Antibody Fv variants against the molybdopterin synthase catalytic subunit

The target is the molybdopterin synthase catalytic subunit from Alphaproteobacteria: MIRVSVQPAAIDVAAEFDLHDAGGHGASASFVGRVRGEDGLTELFLEHHPAMTEAGLAALAHGASDRWKLSALTLIHRVGAMAPGETIVLVLASSPHRAEALAACEFMIDRLKTDVMLWKRETFGDGRVQWVEPREEDQRRAERWS

The starting antibody Fv is: VH: QVQLQESGPGLVKPSETLSLTCTVSGFSIRGGFWHWVRQAPGKGLEWLGVINYYGNAFYNTPFTSRLTISVDTSKNQFSLKLSSVTAADTAVYYCARSEKNALAHWGQGTLVTVSS VL: EIVLTQSPDFQSVTPKEKVTITCRASQSVGNLLHWYQQKPDQSPKLLIKHISTLASGIPSRFSGSGSGTDFTLTINSLEAEDAATYYCQQSVSLLSTFGQGTKLEIK

Structure prediction before any mutation:
Amino acid sequence: MIRVSVQPAAIDVAAEFDLHDAGGHGASASFVGRVRGEDGLTELFLEHHPAMTEAGLAALAHGASDRWKLSALTLIHRVGAMAPGETIVLVLASSPHRAEALAACEFMIDRLKTDVMLWKRETFGDGRVQWVEPREEDQRRAERWS
Amino acid sequence: QVQLQESGPGLVKPSETLSLTCTVSGFSIRGGFWHWVRQAPGKGLEWLGVINYYGNAFYNTPFTSRLTISVDTSKNQFSLKLSSVTAADTAVYYCARSEKNALAHWGQGTLVTVSS
Amino acid sequence: EIVLTQSPDFQSVTPKEKVTITCRASQSVGNLLHWYQQKPDQSPKLLIKHISTLASGIPSRFSGSGSGTDFTLTINSLEAEDAATYYCQQSVSLLSTFGQGTKLEIK
């Protein structure tokens, strides 16, 4: 089972775990990414190109499932405006072997920053706004999976 | 320092595809955001779109069906393709790099004329 | 779409005078409001970023101010070389936009 969703609505983490467990076997690994409130951040805004973002996420998910022979993979990613503490992304990976589930989960997280068509804007309590520029660290993390 | 240079055909026939390349020197295309802006003769500046190093592009609304921006990191270049051009697409085309979300670096511009 | 409206469209000015150009946004743009100068047959040049920060190499006679939706570019003691078209730009939206431009000529 491969489940991918790009959505403005909040992620129901418990419901997604239930769906994933019904469709998957073996060891599971999970990642829950949340909006950080550091440095006075008051809003994270994610802009996307709907068709390109959905295609990019689907390609990434199928690649990971093929590479590690996963029994199930769930990838839910939010778009739009989010407040500190809100869940941005949920990754669930299941495999007969825990090493495969863990590797797939880490691969997905590292590649989301570089392979997904998302623009990130930050707003701060002092009124400052910025579009977050690409970082070399994110590129190095993604490249280690080649 | 950072230099941007537009290149491509100066004359394009109606209904064909306008294709331009921006060559970046003195800075890695992996940093910042990369823009195309145009200016029709005697008119103001019109923002066309932006791309980042990953190839993630965002286009001005009227152009979403005709415009493609792409990046070639091996050549330190980014490109513009505008399909189905008409005389209304005659303009000077600029490539630019944003730094801290302002357009700090501009190419010299290249005139593209759409004419039979 | 965020519309930027500049005023005036055109102004003829005498050297040494103070010149004020306004830019009004259709909605708040935060700190992401910038000014550009374009001389005839030249590329635009960044003058001011983030409302009031002068770009490198820009003379101190240029200044910017404002907040929210209302912004001002000021030239204190105009020089002949300042004859140009001036544009404001917002980048708070991913769909960036320019004002229509303000042309300054020297009398």
């Amino acid at each position: 089972m491969i489940r991918v969703s790009v959505q403005p609505a909040a992620i129901d983490v418990a419901a997604e775990f239930d769906l994933h467990d019904a469709g998957g076997h073996g060891a599971s690994a999970s990642f829950v990414g949340r909006v950080r409130g550091e440095d006075g951040l008051t809003e994270l805004f994610l802009e996307h190109h709907p068709a390109m973002t959905e295609a990019g996420l689907a390609a990434l998910a199928h690649g990971a499932s093929d590479r590690w022979k996963l029994s199930a993979l769930t990838l839910i990613h939010r778009v739009g405006a989010m407040a500190p503490g809100e869940t941005i992304v949920l990754v669930l990976a299941s495999s007969p072997h825990r090493a495969e589930a863990l590797a797939a989960c880490e691969f997905m997280i590292d590649r989301l920053k570089t392979d997904v068509m998302l623009w990130k804007r930050e707003t701060f309590g002092d009124g400052r706004v910025q579009w977050v520029e690409p970082r070399e660290e994110d590129q190095r993390r993604a490249e280690r999976w080649s | 320092q950072v230099q941007l240079q537009e290149s491509g055909p100066g004359l394009v026939k109606p209904s064909e595809t306008l294709s331009l390349t921006c060559t970046v020197s003195g800075f890695s295309i992996r940093g910042g955001f990369w823009h195309w802006v145009r200016q029709a003769p005697g008119k103001g500046l019109e923002w066309l779109g932006v791309i980042n190093y990953y190839g993630n592009a965002f286009y001005n609304t009227p152009f979403t069906s005709r415009l493609t921006i792409s990046v070639d990191t091996s050549k330190n270049q980014f490109s513009l393709k505008l399909s189905s051009v008409t005389a209304a697409d005659t303009a000077v085309y600029y490539c630019a790099r944003s730094e801290k979300n302002a357009l700090a670096h501009w190419g010299q511009g290249t005139l593209v004329t759409v004419s039979s | 779409e965020i519309v930027l409206t500049q005023s005036p469209d055109f102004q003829s000015v005498t050297p040494k005078e103070k010149v004020t150009i306004t830019c009004r946004a259709s909605q708040s743009v935060g700190n992401l409001l910038h000014w550009y100068q374009q001389k005839p047959d030249q590329s635009p040049k960044l003058l001011i970023k983030h409302i009031s920060t002068l770009a490198s190499g820009i003379p101190s006679r240029f200044s910017g101010s404002g907040s929210g939706t209302d912004f001002t570019l000021t030239i204190n003691s105009l020089e002949a070389e300042d004859a140009a078209t001036y544009y404001c730009q917002q980048s708070v939206s991913l769909l960036s936009t320019f004002g229509q431009g303000t042309k300054l000529e020297i009398k």

The site centres on the target's strand residues Trp119, Val129 and Trp131, with Glu47 nearby. It extends over the loop around Pro134 to helices bearing Thr114 and Gln139. Antibody residues are marked VH or VL, unmarked residues belong to the target, and numbering is sequential along each chain. All structures and all changes in binding are computed predictions, unconfirmed by experiment. Each candidate is made from the best design so far, the incumbent, and compared with it.

1. What does glutamine in place of VH Asn52 do? It is predicted to improve binding, and this candidate becomes the incumbent. The asparagine rests against Trp119. Glutamine keeps that contact, reaches Pro134 and hydrogen-bonds to the backbone of Leu118. Its extra methylene probably brings the amide within reach of the target's main chain.

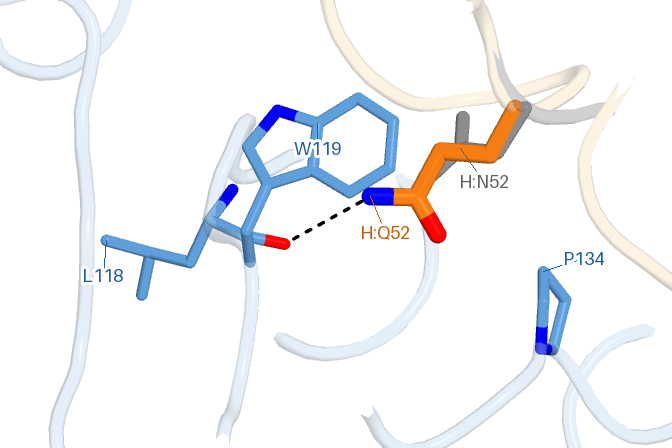
Glutamine (orange) in place of VH Asn52 (gray), with target residues Leu118, Trp119 and Pro134 in blue. Only one of the repeated predictions is pictured each time, with dashes for its possible hydrogen bonds; the text counts only contacts that most of the models share.

2. How does leucine in place of VH Gln52 fare? Predicted binding is weaker, so glutamine stays. Leucine still touches Trp119 and Pro134 but has no polar group to offer the Leu118 backbone, which suggests that the hydrogen bond matters beyond simply filling the space.

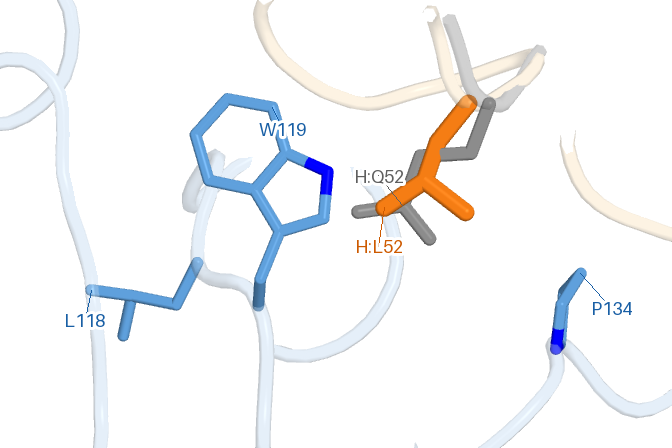
Leucine in place of VH Gln52, with Leu118, Trp119 and Pro134.

3. What follows from lysine in place of VH Phe58, together with tyrosine in place of VL Gly30? The pair scores above the incumbent, and both mutations are kept. Where phenylalanine only grazes Glu47, lysine forms a salt bridge with it and lies along Trp119. The tyrosine meets Val129, whereas the glycine just brushes Gly127. Elsewhere, VH Tyr53 gains a hydrogen bond to the Thr114 backbone and VL Val92 loses one to Arg121. Charge pairing is a plausible source of the gain, but this candidate alone cannot separate the mutations.

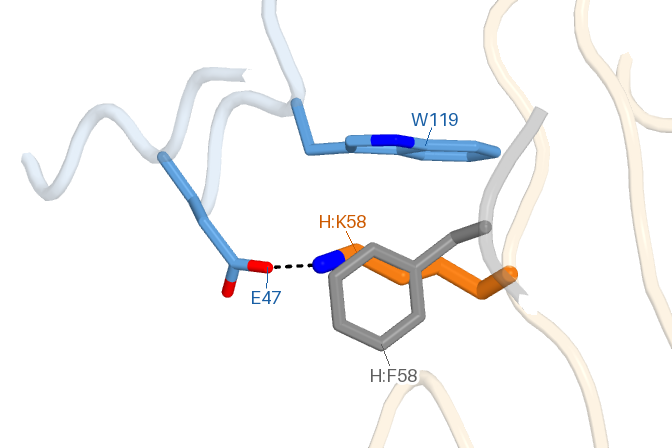
Lysine in place of VH Phe58, with Glu47 and Trp119.

4. How does serine in place of VH Tyr53 compare? Predicted binding is stronger, and the serine is carried forward. It preserves the tyrosine's hydrogen bond to Gln139 while giving up the contact with Pro134 and the bond to the Thr114 backbone. VH Arg30 now reaches Glu136 and Arg140, despite sharing the latter's charge. Removing the bulky ring may let the neighbouring loop settle against this helix.

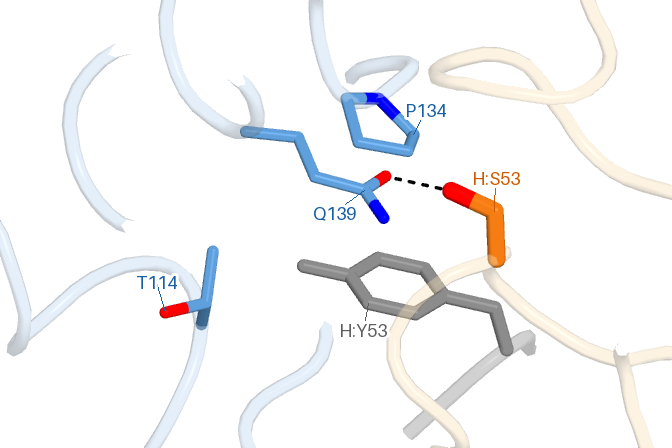
Serine in place of VH Tyr53, with Thr114, Pro134 and Gln139.

5. What is the effect of histidine in place of VL Leu32? It is predicted to impair binding and is set aside. Like leucine, histidine touches Val129, and it adds a hydrogen bond to that residue's backbone and a contact with Gln130. These gains do not explain the result, though partly burying a polar ring may cost more than it returns.

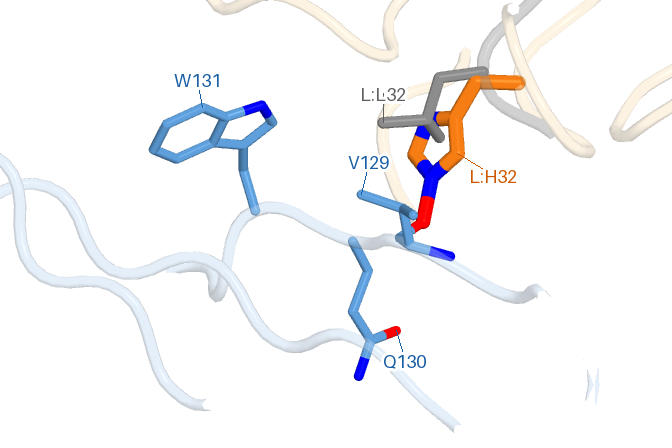
Histidine in place of VL Leu32, with Val129, Gln130 and Trp131.

6. What happens with proline in place of VL Leu94? Predicted binding is essentially unchanged, and the incumbent stands. Leucine touches both Trp119 and Trp131, proline only Trp131. Either the lost contact contributes little, or accompanying shifts in the contacts of VH Tyr54 offset it.

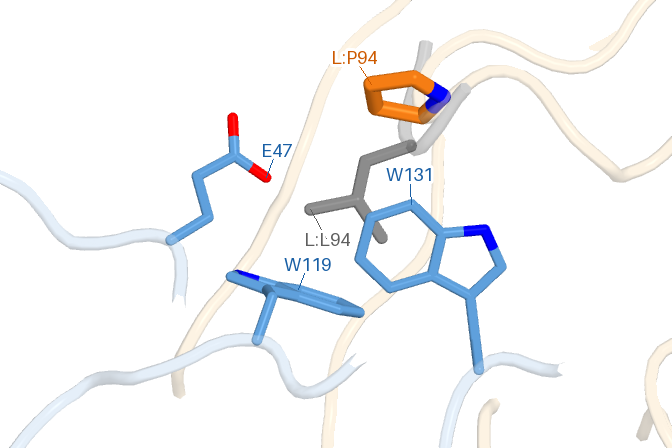
Proline in place of VL Leu94, with Glu47, Trp119 and Trp131.

7. Where does methionine in place of VH Gln52 rank? It scores below the incumbent. Methionine retains the contacts with Trp119 and Pro134 but loses the hydrogen bond to the Leu118 backbone, and VH Asn56 also lets go of that backbone. Since a flexible hydrophobic chain falls short just as branched leucine does, the amide appears to be what counts.

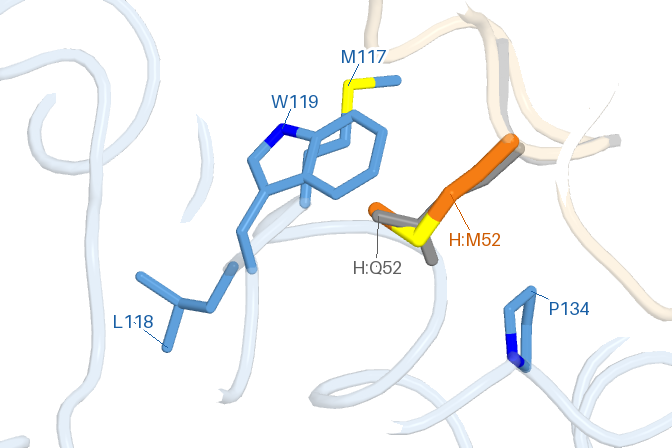
Methionine in place of VH Gln52, with Met117, Leu118, Trp119 and Pro134.

8. What does lysine in place of VH Gly31 do? Predicted binding is reduced, so glycine remains. The glycine lies at the edge of contact with Pro134, Arg135, Glu136 and Gln139. Lysine leans on Glu136, but VH Gly32 loses its backbone hydrogen bond with Pro134 and VH Arg30 leaves Arg140. A long side chain may displace this loop, at a cost that a new salt bridge from VH Arg97 to Glu133 does not cover.

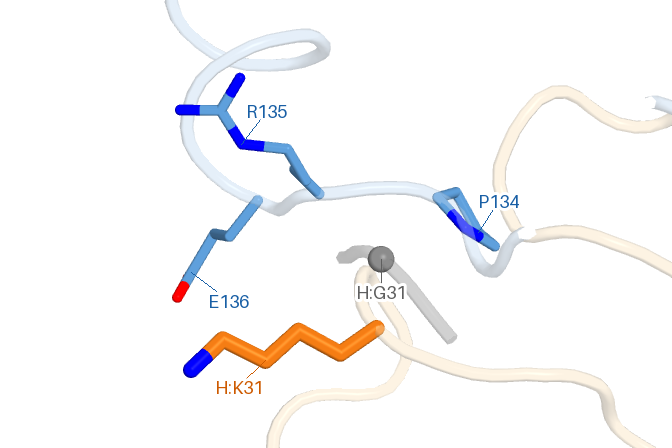
Lysine in place of VH Gly31, with Pro134, Arg135 and Glu136.

9. How does histidine in place of VH Asn101 fare? It scores far below the incumbent. Asparagine sits against Trp131 and hydrogen-bonds to its backbone. Histidine does both and also touches Gln130, so the contacts do not account for so large a drop. The ring may be a poor fit where a compact amide sits comfortably.

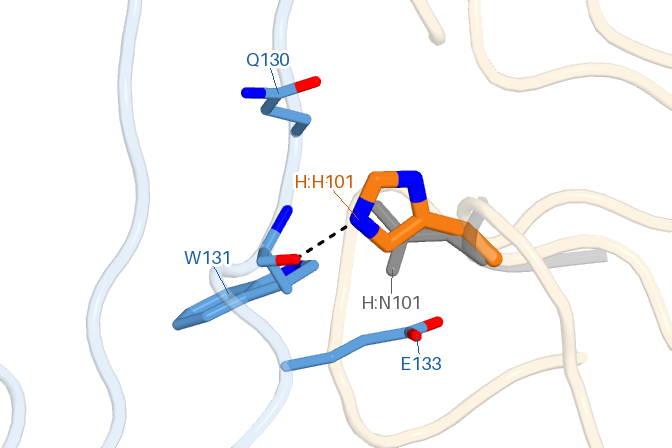
Histidine in place of VH Asn101, with Gln130, Trp131 and Glu133.

10. What comes of leucine in place of VH Asn101, combined with valine in place of VL Asn31? Predicted binding is much weaker, and neither is kept. Leucine stays against Trp131 but cannot bond to its backbone. Valine loses the asparagine's contact with Arg128 and its bond to the Val129 backbone, and only skims the target. Stripping polar partners from this strand is the likely cause, though each mutation's share is unknown.

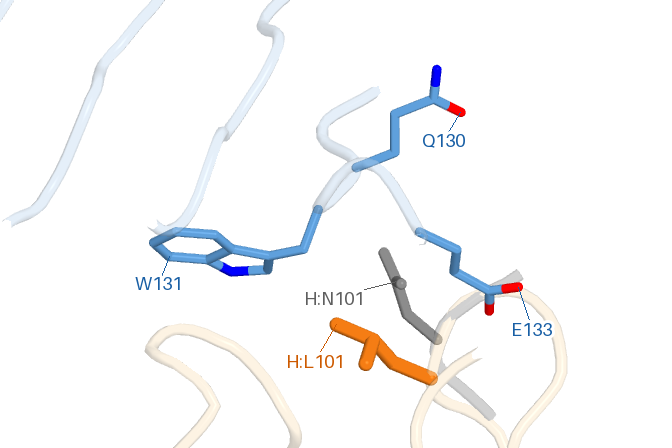
Leucine in place of VH Asn101, with Gln130, Trp131 and Glu133.

11. What about alanine in place of VH Arg30, with valine in place of VL Leu32? Together they are predicted to weaken binding greatly, and the incumbent holds. Arginine stretches along Glu136, Gln139 and Arg140 to a salt bridge with Glu143, while alanine reaches only Glu136 and Gln139. Hydrogen bonds from VH Ser53, VH Tyr54 and VH Asn56 also disappear. Valine keeps the leucine's contact with Val129, so the visible losses lie in VH, but a cost from valine cannot be excluded.

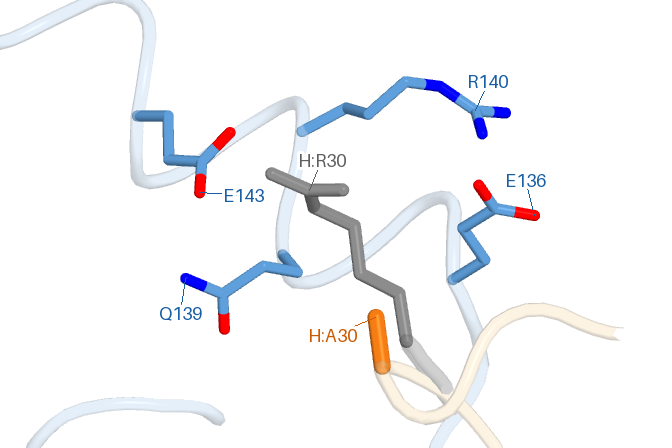
Alanine in place of VH Arg30, with Glu136, Gln139, Arg140 and Glu143.

12. How does alanine in place of VL Tyr30 compare? It scores about level with the incumbent, which keeps its tyrosine. Both side chains touch Val129, so the ring seems dispensable. This points to VH Lys58 as the main contributor in candidate 3, although alanine and tyrosine might share some advantage over glycine.

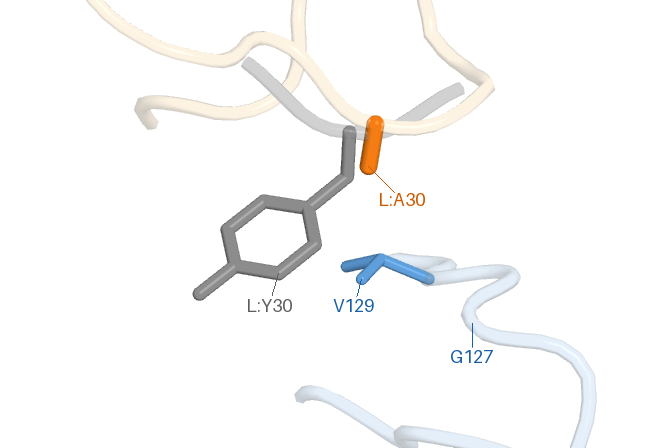
Alanine in place of VL Tyr30, with Gly127 and Val129.

13. What is the effect of glutamine in place of VH Tyr54? The mutation is predicted to impair binding and is dropped. Glutamine still touches Thr114 but lacks the tyrosine's hydrogen bond to the Lys113 backbone. The long, rigid ring may present a polar group to this helix better than a flexible chain can.

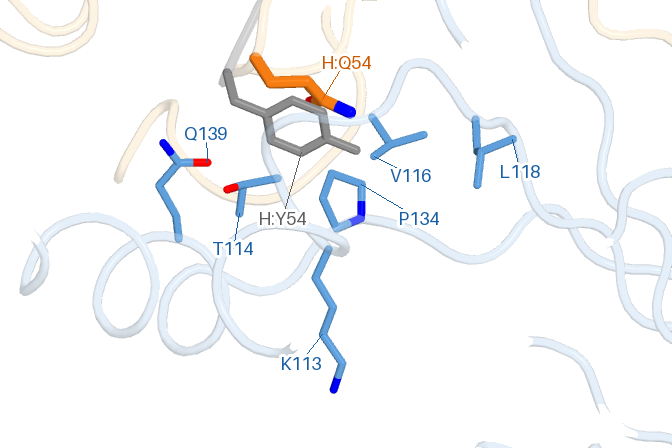
Glutamine in place of VH Tyr54, with target residues including Lys113, Thr114 and Gln139.

14. Where does tyrosine in place of VL Ser93 rank? It scores below the incumbent. Serine hardly reaches Trp131, and the much larger tyrosine makes only glancing contact with Trp131 and Arg121. Across the interface, VH Tyr54 and VH Asn56 lose their bonds to the backbones of Lys113 and Leu118. The local contacts offer no explanation, and the effect may be indirect.

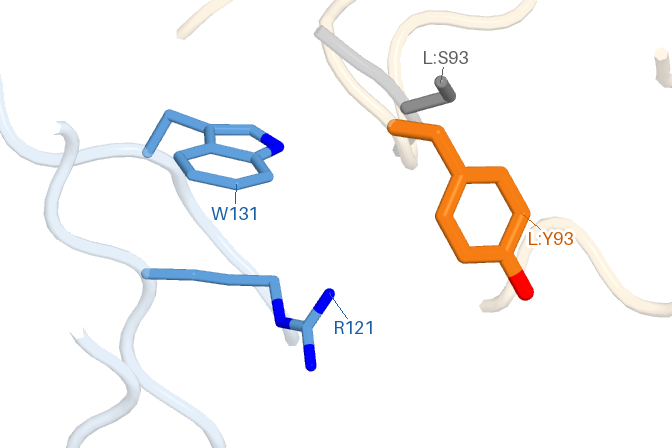
Tyrosine in place of VL Ser93, with Arg121 and Trp131.

15. What happens with alanine in place of VH Asn101? Predicted binding is sharply reduced, so asparagine stays. Alanine loses both the packing against Trp131 and the bond to its backbone, and merely brushes Glu133. Read alongside the histidine result, this suggests that the position needs a hydrogen bond delivered by a side chain of asparagine's size and shape.

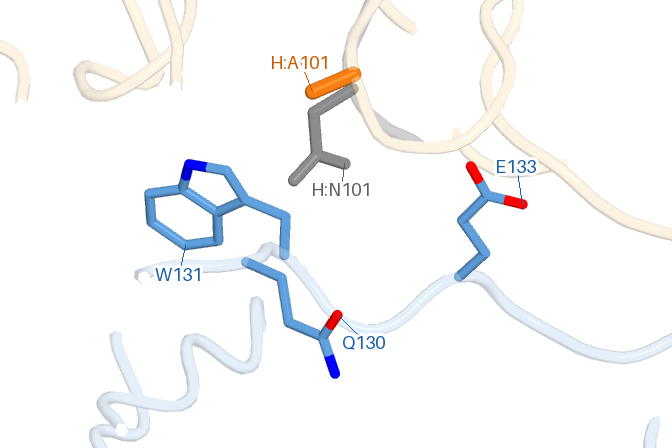
Alanine in place of VH Asn101, with Gln130, Trp131 and Glu133.

16. What does tyrosine in place of VH Arg30 do? It is predicted to weaken binding, and arginine is retained. Of the arginine's contacts along the helix, tyrosine keeps only Gln139. The Glu143 salt bridge goes, as does the bond from VH Ser53 to Gln139. Both losses also occur in candidate 11, suggesting that arginine's reach and charge are useful even beside Arg140.

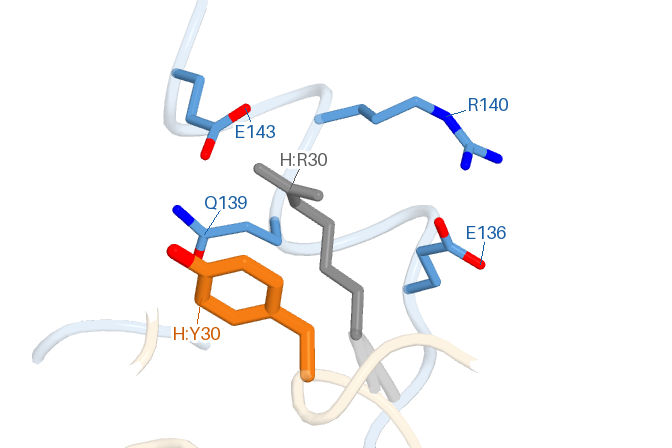
Tyrosine in place of VH Arg30, with Glu136, Gln139, Arg140 and Glu143.

17. How does glutamine in place of VH Gly32 fare? Predicted binding is about the same, and the incumbent is kept. Either residue makes a backbone-to-backbone hydrogen bond with Pro134, which probably explains the tolerance for a side chain. Nearby, VH Ser98 and VH Asn101 gain bonds to Glu133, while VH Ser28 loses its bond to Glu136.

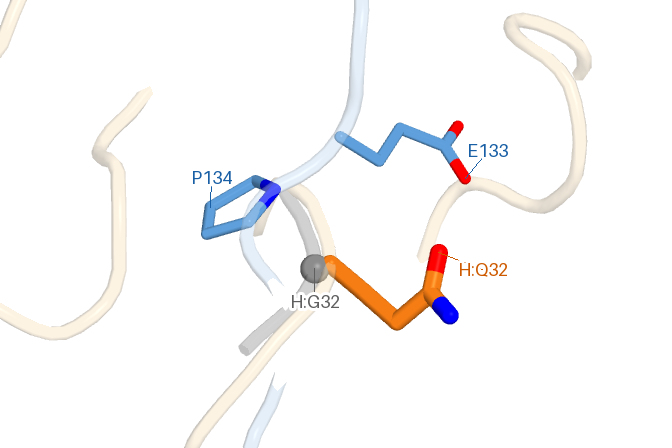
Glutamine in place of VH Gly32, with Glu133 and Pro134.

The best design overall is candidate 4, which carries VH Gln52, VH Ser53, VH Lys58 and VL Tyr30. Its predicted binding is far stronger than that of the start, and its interface is modelled with confidence.

Its sequence is: VH: QVQLQESGPGLVKPSETLSLTCTVSGFSIRGGFWHWVRQAPGKGLEWLGVIQSYGNAKYNTPFTSRLTISVDTSKNQFSLKLSSVTAADTAVYYCARSEKNALAHWGQGTLVTVSS VL: EIVLTQSPDFQSVTPKEKVTITCRASQSVYNLLHWYQQKPDQSPKLLIKHISTLASGIPSRFSGSGSGTDFTLTINSLEAEDAATYYCQQSVSLLSTFGQGTKLEIK

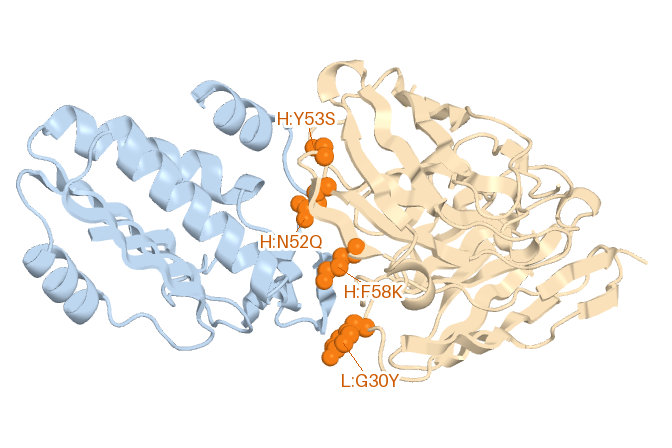
The whole final complex, with the target in pale blue, the antibody in pale orange and the side chains that differ from the start as orange spheres.

Against this target, the predictions favor amides of suitable length paired with the backbone of its strands: asparagine at VH 101 for Trp131 above all, and glutamine at VH 52 for Leu118. VL Asn31 may serve Val129 similarly, though it is never changed alone. Around these, the modelled interface covers Trp119 and Trp131 with nonpolar residues such as VH Phe33, and leucine is preferred to histidine at VL 32, beside Val129.

The predictions also favor long, positive side chains facing the target's glutamates: arginine at VH 30 for Glu143 and, probably, lysine at VH 58 for Glu47. Near the helices they prefer a small polar serine at VH 53 and tyrosine at VH 54. There is some latitude at VL 30, VL 94 and VH 32. They argue against trading the backbone-binding amides for hydrophobic groups, against histidine at VH 101, and against bulk at VH 31, VH 53 or VL 93, even where the larger residue makes extra contacts.